# Interface edits in a minibinder against a VOC domain-containing protein

The target was a VOC domain-containing protein from Actinomycetes.

Target sequence (possibly a single domain): MTVHARLTTITIDCAAPKVLAQFYRDLTGWEITHSDADSAGVGDGPIQLAFQRIDGYESLRWPEDRAHAHLDLAVADVDAATERLLSLGATKPPFQPGQEEWTVLLDPEGHPFCIAKA

Starting binder sequence: MSRRELMRELRRFARRMRREILESGASQEEMQIMNERYVAEARERFPGATESDVRRAFTMAFLLPDGPDDR

Predicted starting complex, target first:
Amino acid sequence: MTVHARLTTITIDCAAPKVLAQFYRDLTGWEITHSDADSAGVGDGPIQLAFQRIDGYESLRWPEDRAHAHLDLAVADVDAATERLLSLGATKPPFQPGQEEWTVLLDPEGHPFCIAKA
Amino acid sequence: MSRRELMRELRRFARRMRREILESGASQEEMQIMNERYVAEARERFPGATESDVRRAFTMAFLLPDGPDDR
Repeated sequence: MTVHARLTTITIDCAAPKVLAQFYRDLTGWEITHSDADSAGVGDGPIQLAFQRIDGYESLRWPEDRAHAHLDLAVADVDAATERLLSLGATKPPFQPGQEEWTVLLDPEGHPFCIAKA
Repeated sequence: MSRRELMRELRRFARRMRREILESGASQEEMQIMNERYVAEARERFPGATESDVRRAFTMAFLLPDGPDDR
């Protein structure tokens, strides 16, 4: 018998929750669900990304440090999305093992995520 | 070799190459050069794998933690 759990929130540790919520709002088009100094989030109704402040949070250094989880997102145009995300505070590492298949980017706090054409 | 076996061996190769790249102390630009050489080598060693298969294996090697099979 399957438990039938429903995913509602993915929580990401960070230093600056409001900064990440704004970044992921601009990336996804989702709406801010809450926003204060210790926590912020974005959601599309059923699913929320939440950003929880951790005292002394230290950014990952990808690819030397690996994330335990990462987001994969589909975009209409990888080059256009990349350009816009860089202007919003993302970083594109020089190292791109996926080359033409997908692009690894880092959010403003260094969390790796991937974008690929839908 | 079955596709399942092919992909298992390809993933093992990619994880080994990832370790060599990270242990080298290379800059990220140098890592890209090394990675492209290893991808080309993988294409030769695993001719049943597509370029997309190889790129996925190498990307996942840098995004996922090592599994028990890496030991």

All structures and binding effects here are model predictions, and experiments might show something different.

## Helix 3 and the neighboring helices

The first variant carried Thr59His in binder helix 3, where threonine lay against target Pro97 and Trp102 and hydrogen-bonded to the Gly98 backbone. The predicted effect was that binding became neither stronger nor weaker, and the starting design was kept. Histidine rested on target Gly98, Trp102 and Cys114, so new packing may have offset the lost hydrogen bond.

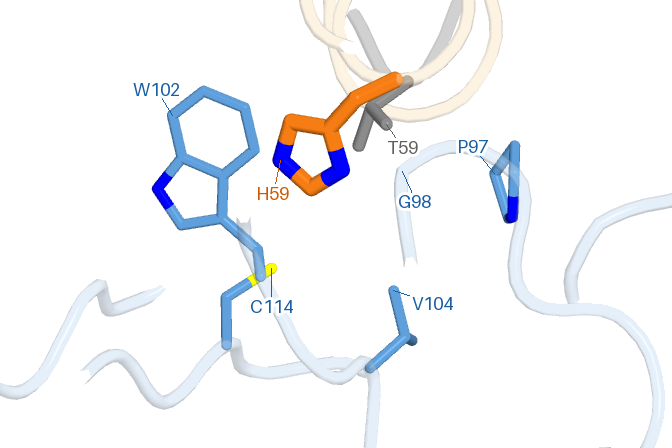
Thr59His is shown with the old side chain in gray, the new one in orange, and target residues including Gly98, Trp102 and Cys114 in blue. Each close-up shows one of several predicted models, with close polar atoms joined by dashes; some don't hold up in repeat predictions, and the text doesn't count them.

Glu36Asp shortened a helix 2 side chain that both touched and hydrogen-bonded to target Gln99. With this edit, binding was expected to persist essentially unchanged, and it was not adopted. Aspartate kept only the hydrogen bond, suggesting that the packing contributed little.

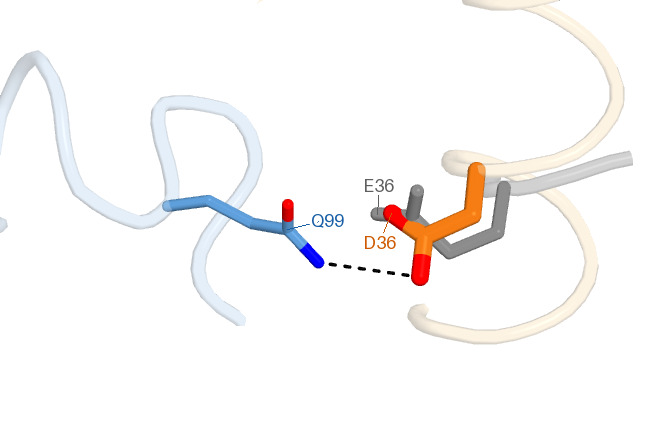
Glu36Asp is shown beside target Gln99.

Leu22Lys/Gln32His/Leu63Asp altered each helix. Binder Leu22 had grazed target Pro63 and Glu64, binder Gln32 had contacted target Phe95 and Gln96, and binder Leu63 had sat against target Trp62, His70 and Pro112. The variant showed a loss in predicted affinity relative to the starting design. It could not be placed reliably on the target. Burying a carboxylate at position 63 was a plausible cost, though that edit was not isolated.

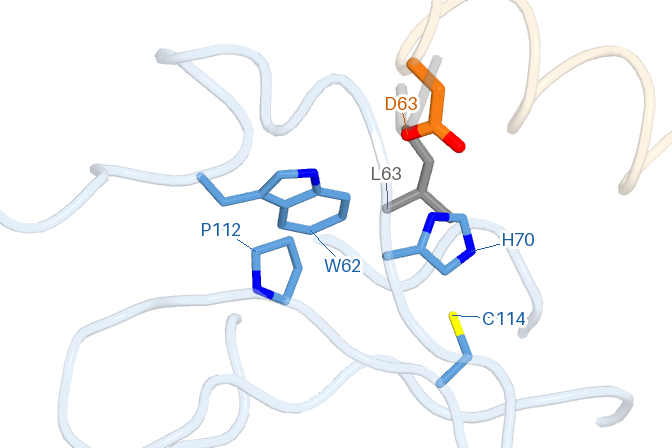
Leu63Asp is shown among target Trp62, His70, Pro112 and Cys114.

## Around the target loop from Trp62 to His70

Pro65Glu changed a binder loop residue that only brushed target Arg66 and Ala67. The edit was computed to be neutral for binding and was set aside. No dependable structure emerged to explain the result.

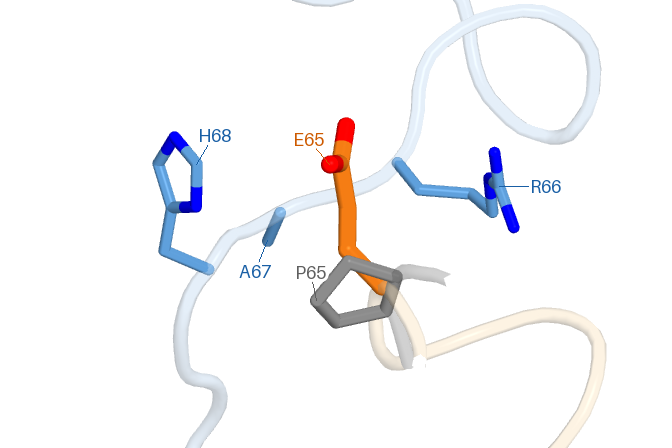
Pro65Glu is shown near target Arg66, Ala67 and His68.

Leu22Met replaced the helix 1 leucine at the fringe of target Pro63 and Glu64. The predicted effect was much stronger binding, and this became the best design so far. Methionine touched the same residues just as lightly, so its own contacts did not explain the gain. Elsewhere, binder Asn35 and Leu63 gained hydrogen bonds to the backbones of target Pro97 and Ala67, respectively, while some packing on target Pro63 and Pro94 disappeared. The binder may have settled slightly differently.

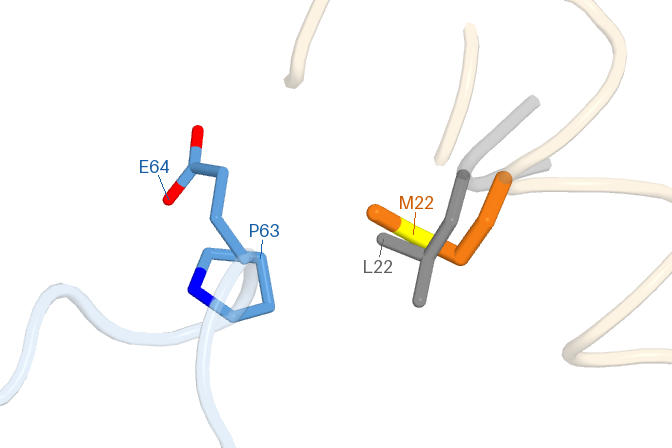
Leu22Met is shown beside target Pro63 and Glu64.

Phe62Val removed a helix 3 ring that lay against target Trp62, Phe95 and Pro97, at a position whose backbone also hydrogen-bonded to that tryptophan. With valine, binding was expected to weaken greatly, and the edit was discarded. The bound arrangement was uncertain, but valine was probably too short to span this aromatic and proline surface.

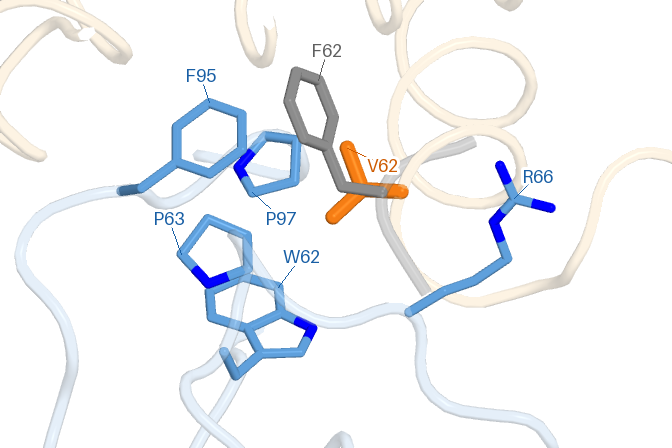
Phe62Val is shown with target Trp62, Pro63, Phe95 and Pro97.

Met22Leu/Glu44Arg/Pro65Ala restored leucine near target Pro63 and Glu64, reversed a helix 2 charge with no lasting target contact, and replaced a proline now resting on target His68. Predicted affinity fell far below that of the best design so far. The drop came despite a new backbone hydrogen bond between binder Ala65 and target Ala67. Given the earlier effect of Leu22Met, its reversal was the likeliest cause.

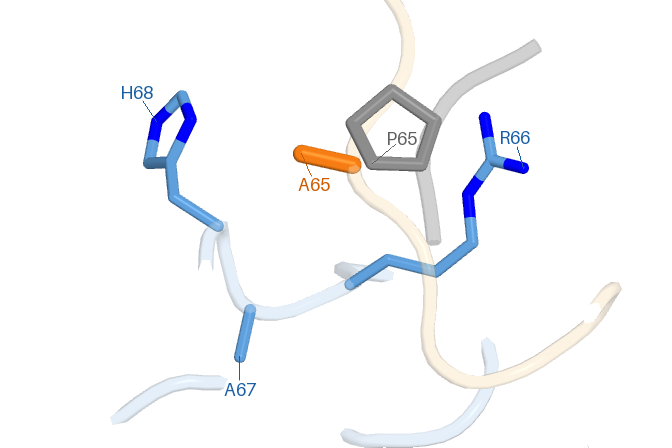
Pro65Ala is shown with target Arg66, Ala67 and His68.

## The target's Pro94 to Trp102 loop and the His70 patch

Glu36Arg/Arg56Phe/Thr59Ile replaced the glutamate bonded to target Gln99, the arginine lying on target Trp102, and the threonine that touched Trp102 and bonded to the target Gly98 backbone. The combination was computed to be strongly destabilizing for binding. It gave no trustworthy complex. Losing polar partners along one target loop may have contributed, but the edits could not be separated.

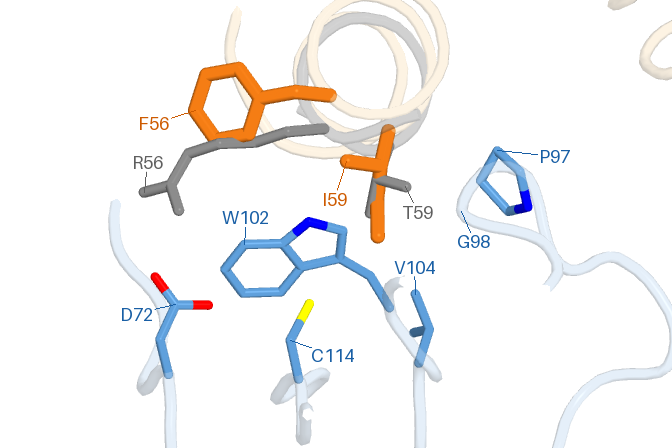
Arg56Phe/Thr59Ile is shown with target Pro97, Gly98, Trp102 and Cys114.

In Asn35Phe/Gly48Asp/Leu63Phe, the original asparagine had contacted target Phe95 and Pro97, the loop glycine had no regular partner, and the leucine had met target Trp62, His70 and Pro112. The predicted effect was weaker binding. Both phenylalanines kept those packing partners, but the hydrogen bonds to the target Pro97 and Ala67 backbones were lost. The larger rings may have displaced the binder slightly.

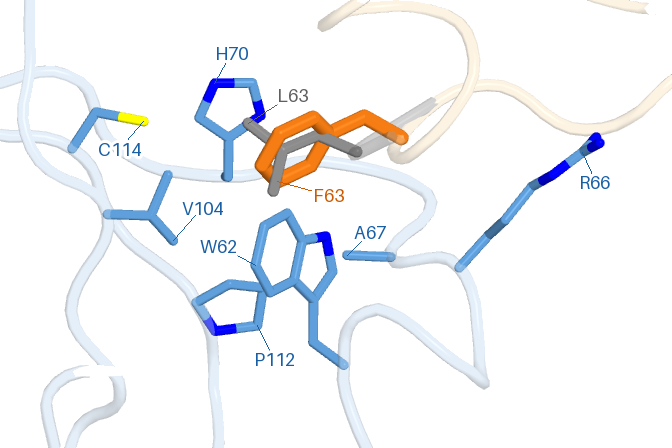
Leu63Phe is shown among target Trp62, Ala67, His70 and Pro112.

Arg55Ala/Phe58Asp changed helix 3. The arginine had run along target Gly98, Gln99 and Glu101 and bonded to the Pro97 backbone, while the phenylalanine had skimmed Pro97. With these edits, binding was expected to weaken. Alanine met target Gly98, Glu101 and Trp102, and aspartate bonded to the Gly98 backbone, but binder Asn35 and Glu36 lost their hydrogen bonds to that loop. Those losses, or the cost of stripping water from aspartate, may have outweighed the gains.

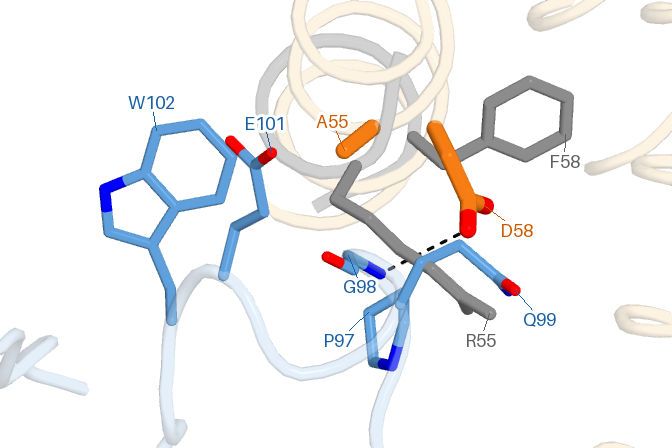
Arg55Ala/Phe58Asp is shown against target Pro97, Gly98, Gln99, Glu101 and Trp102.

Gln28Ser/Asn35Phe replaced two helix 2 amides. The glutamine had covered target Pro94 and Phe95, and the asparagine target Phe95 and Pro97, each hydrogen-bonding to the loop's backbone. The variant showed a large loss in predicted affinity against the best design so far. Its position on the target was unresolved. Serine probably lacked the reach of glutamine, and a phenyl ring could not replace an amide's hydrogen bond.

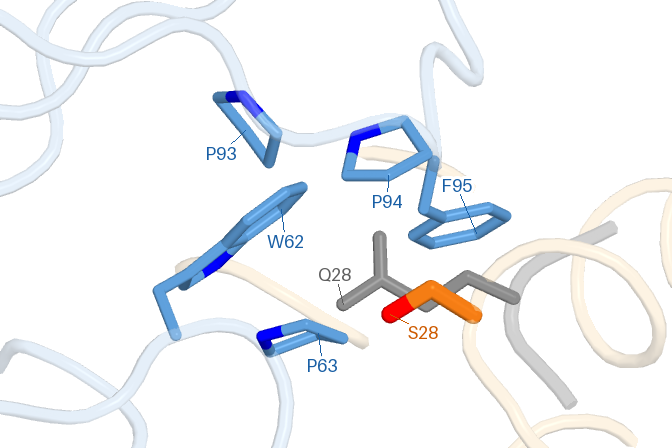
Gln28Ser is shown near target Pro63, Pro94 and Phe95.

Arg55Thr/Leu63Tyr/Pro65Lys replaced the arginine bonded to target Pro97, the leucine against target Trp62, His70 and Pro112, and the proline on target His68. The computed verdict was a marked destabilization of binding. No reliable placement was found, so crowding by tyrosine remained only one possible explanation.

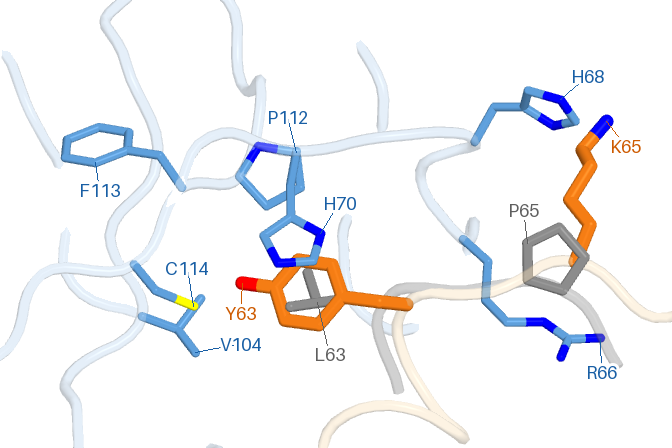
Leu63Tyr/Pro65Lys is shown with target Arg66, His68, His70 and Pro112.

## Helices 1 and 2 near target Pro63 and Phe95

Met22Arg put a charge where methionine had lightly touched target Pro63 and Glu64. The predicted effect was weaker binding, so methionine stayed. Arginine hydrogen-bonded to the target Pro63 backbone but also lay against target Arg66, while binder Arg18 lost its contact there. Repulsion between like charges may have cost more than the new bond supplied.

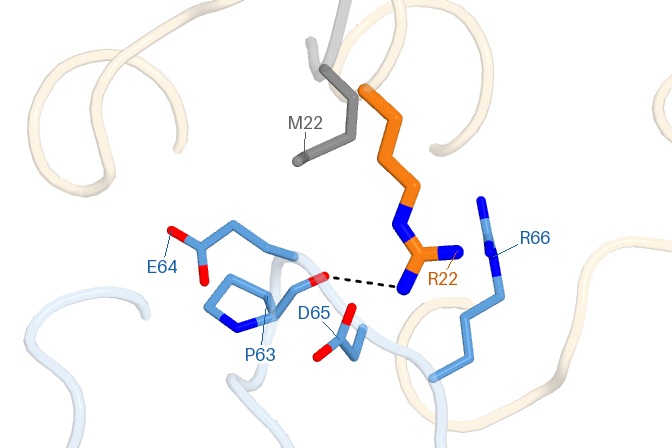
Met22Arg is shown beside target Pro63, Glu64, Asp65 and Arg66.

Gln28Glu/Asn35Ala/Pro65Ala replaced the amides bonded to the target Phe95 and Pro97 backbones, along with the proline on target His68. With these edits, binding was expected to weaken sharply. Glutamate retained only target Pro94, binder Ala35 retained only target Phe95, and binder Ala65 made a backbone bond to target Ala67. The missing amide bonds were a likely cause, since neither a carboxylate nor a methyl group can donate a hydrogen bond.

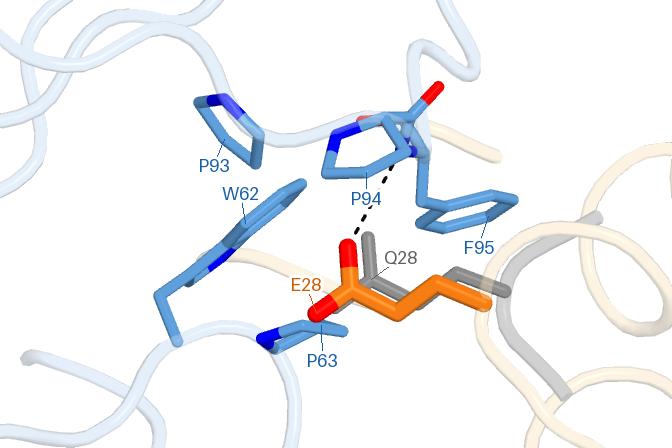
Gln28Glu is shown near target Pro63, Pro94 and Phe95.

In Arg18His/Met31Phe/Arg55Pro, binder Arg18 had lain by target Arg66, binder Met31 on target Pro63 and Phe95, and binder Arg55 along the target loop from Pro97 to Glu101. The variant showed a large loss in modelled affinity relative to the best design so far. Its contacts could not be assigned. Proline may have distorted helix 3, although the other edits could also have mattered.

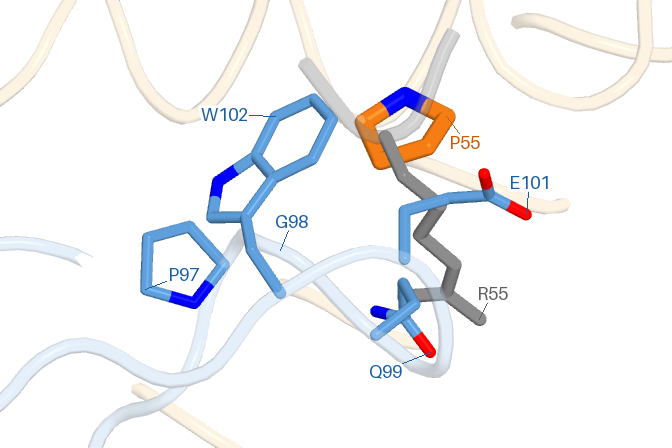
Arg55Pro is shown with target Pro97, Gly98, Gln99 and Glu101.

## Helices 2 and 3 near target Phe95, Trp102 and Cys114

Ser52Thr/Thr59Leu changed a serine at the edge of target Glu101 and Trp102, and the threonine that touched Trp102 and bonded to target Gly98. The pair was computed to stabilize binding and joined Leu22Met in the best design so far. Binder Thr52 hydrogen-bonded to target Glu101, and binder Leu59 rested on target Trp102 and Cys114. Together with added packing from helices 1 and 2, these contacts apparently outweighed lost hydrogen bonds to target Pro97 and Gly98. Neither edit was tested alone.

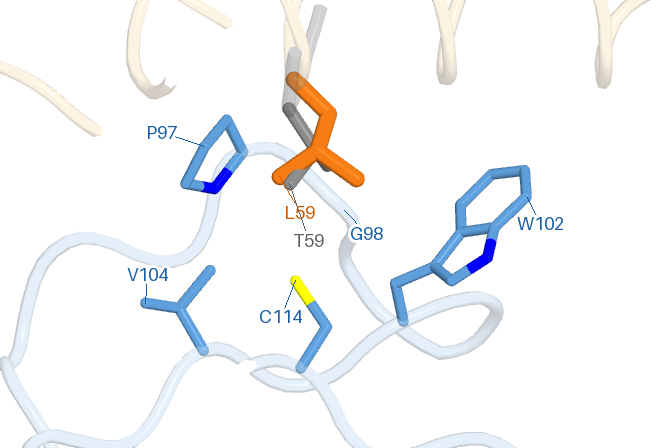
Thr59Leu is shown with target Gly98, Trp102, Val104 and Cys114.

Asn35Phe was then made by itself, at an asparagine that now simply lay against target Phe95. With this edit, binding was expected to weaken greatly, and asparagine was retained. No convincing bound structure resulted. Because the hydrogen bond to target Pro97 was already absent, the ring's bulk was the more likely problem.

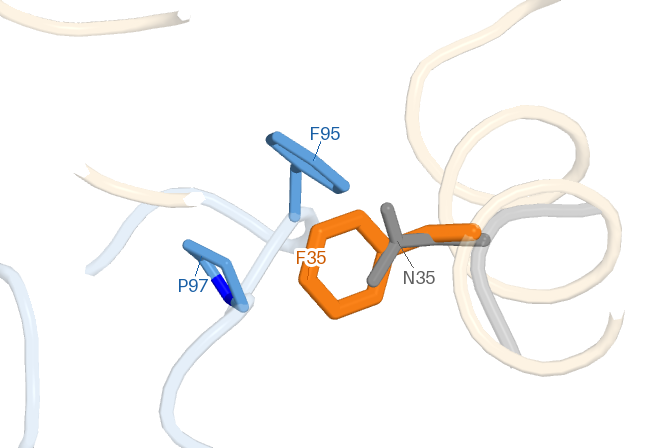
Asn35Phe is shown beside target Phe95 and Pro97.

Arg55Val/Leu63Met/Pro65Ala replaced an arginine now touching only target Gln99, the leucine on target Trp62, His70 and Pro112, and the proline against target Ala67 and His68. The variant showed a gain in predicted affinity over the best design so far and was carried forward. Valine met target Gly98, Gln99 and Trp102. Methionine kept leucine's partners and also reached target Val104 and Cys114, while alanine formed a backbone hydrogen bond with target Ala67. Fuller nonpolar packing plausibly helped, but no single edit could be credited.

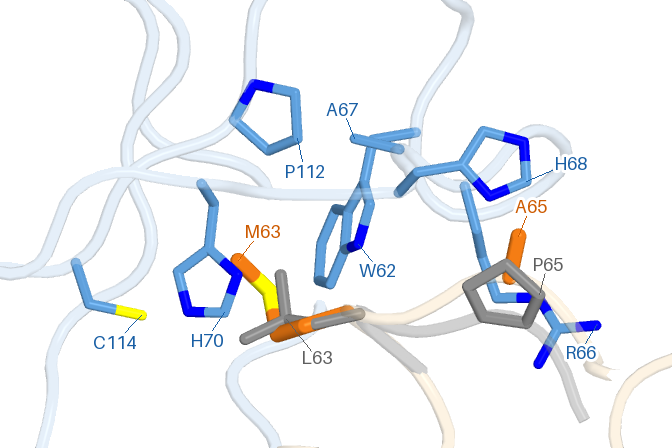
Leu63Met/Pro65Ala is shown with target Trp62, Ala67, His70, Pro112 and Cys114.

## The whole interface

The best design overall carried Leu22Met/Ser52Thr/Arg55Val/Thr59Leu/Leu63Met/Pro65Ala. It was predicted to bind far better than the starting design, with a confidently modelled interface.

Final binder sequence: MSRRELMRELRRFARRMRREIMESGASQEEMQIMNERYVAEARERFPGATETDVVRAFLMAFMLADGPDDR

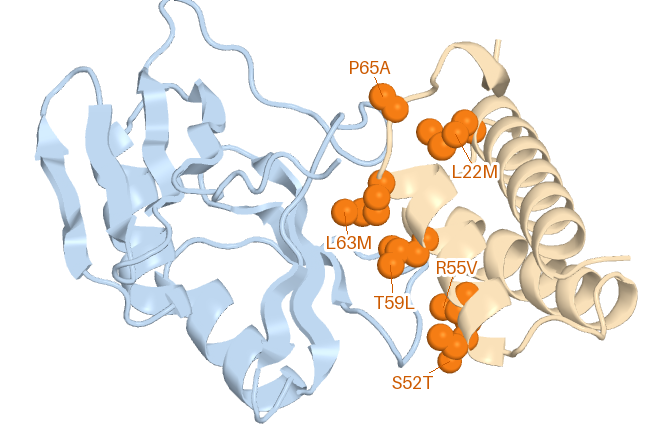
The final complex is shown with the target in pale blue, the binder in pale orange, and side chains that differ from the start as orange spheres.

The predictions favored a largely nonpolar face on binder helix 3. This meant an aromatic Phe62 against target Phe95 and Pro97, a flexible Met63 reaching the target's strands, and aliphatic Val55 and Leu59 beside target Trp102. At the ends of that face, binder Thr52 hydrogen-bonded to target Glu101, and the backbone of binder Ala65 to target Ala67. The edits along this face won only in groups, and Pro65Ala also appeared in losing variants.

On helix 2, the predictions favored keeping the amides Gln28, Gln32 and Asn35 along the target loop around Phe95, though only position 35 among them was tested alone. On helix 1, they preferred methionine at position 22 to leucine or arginine, despite its sparse contacts.

They disfavored valine at binder position 62, a bulky ring at 35, and arginine at 22 near target Arg66. Less certainly, because these came with other edits, they also disfavored acidic or aromatic side chains at 63, aspartate at 58, and proline within helix 3.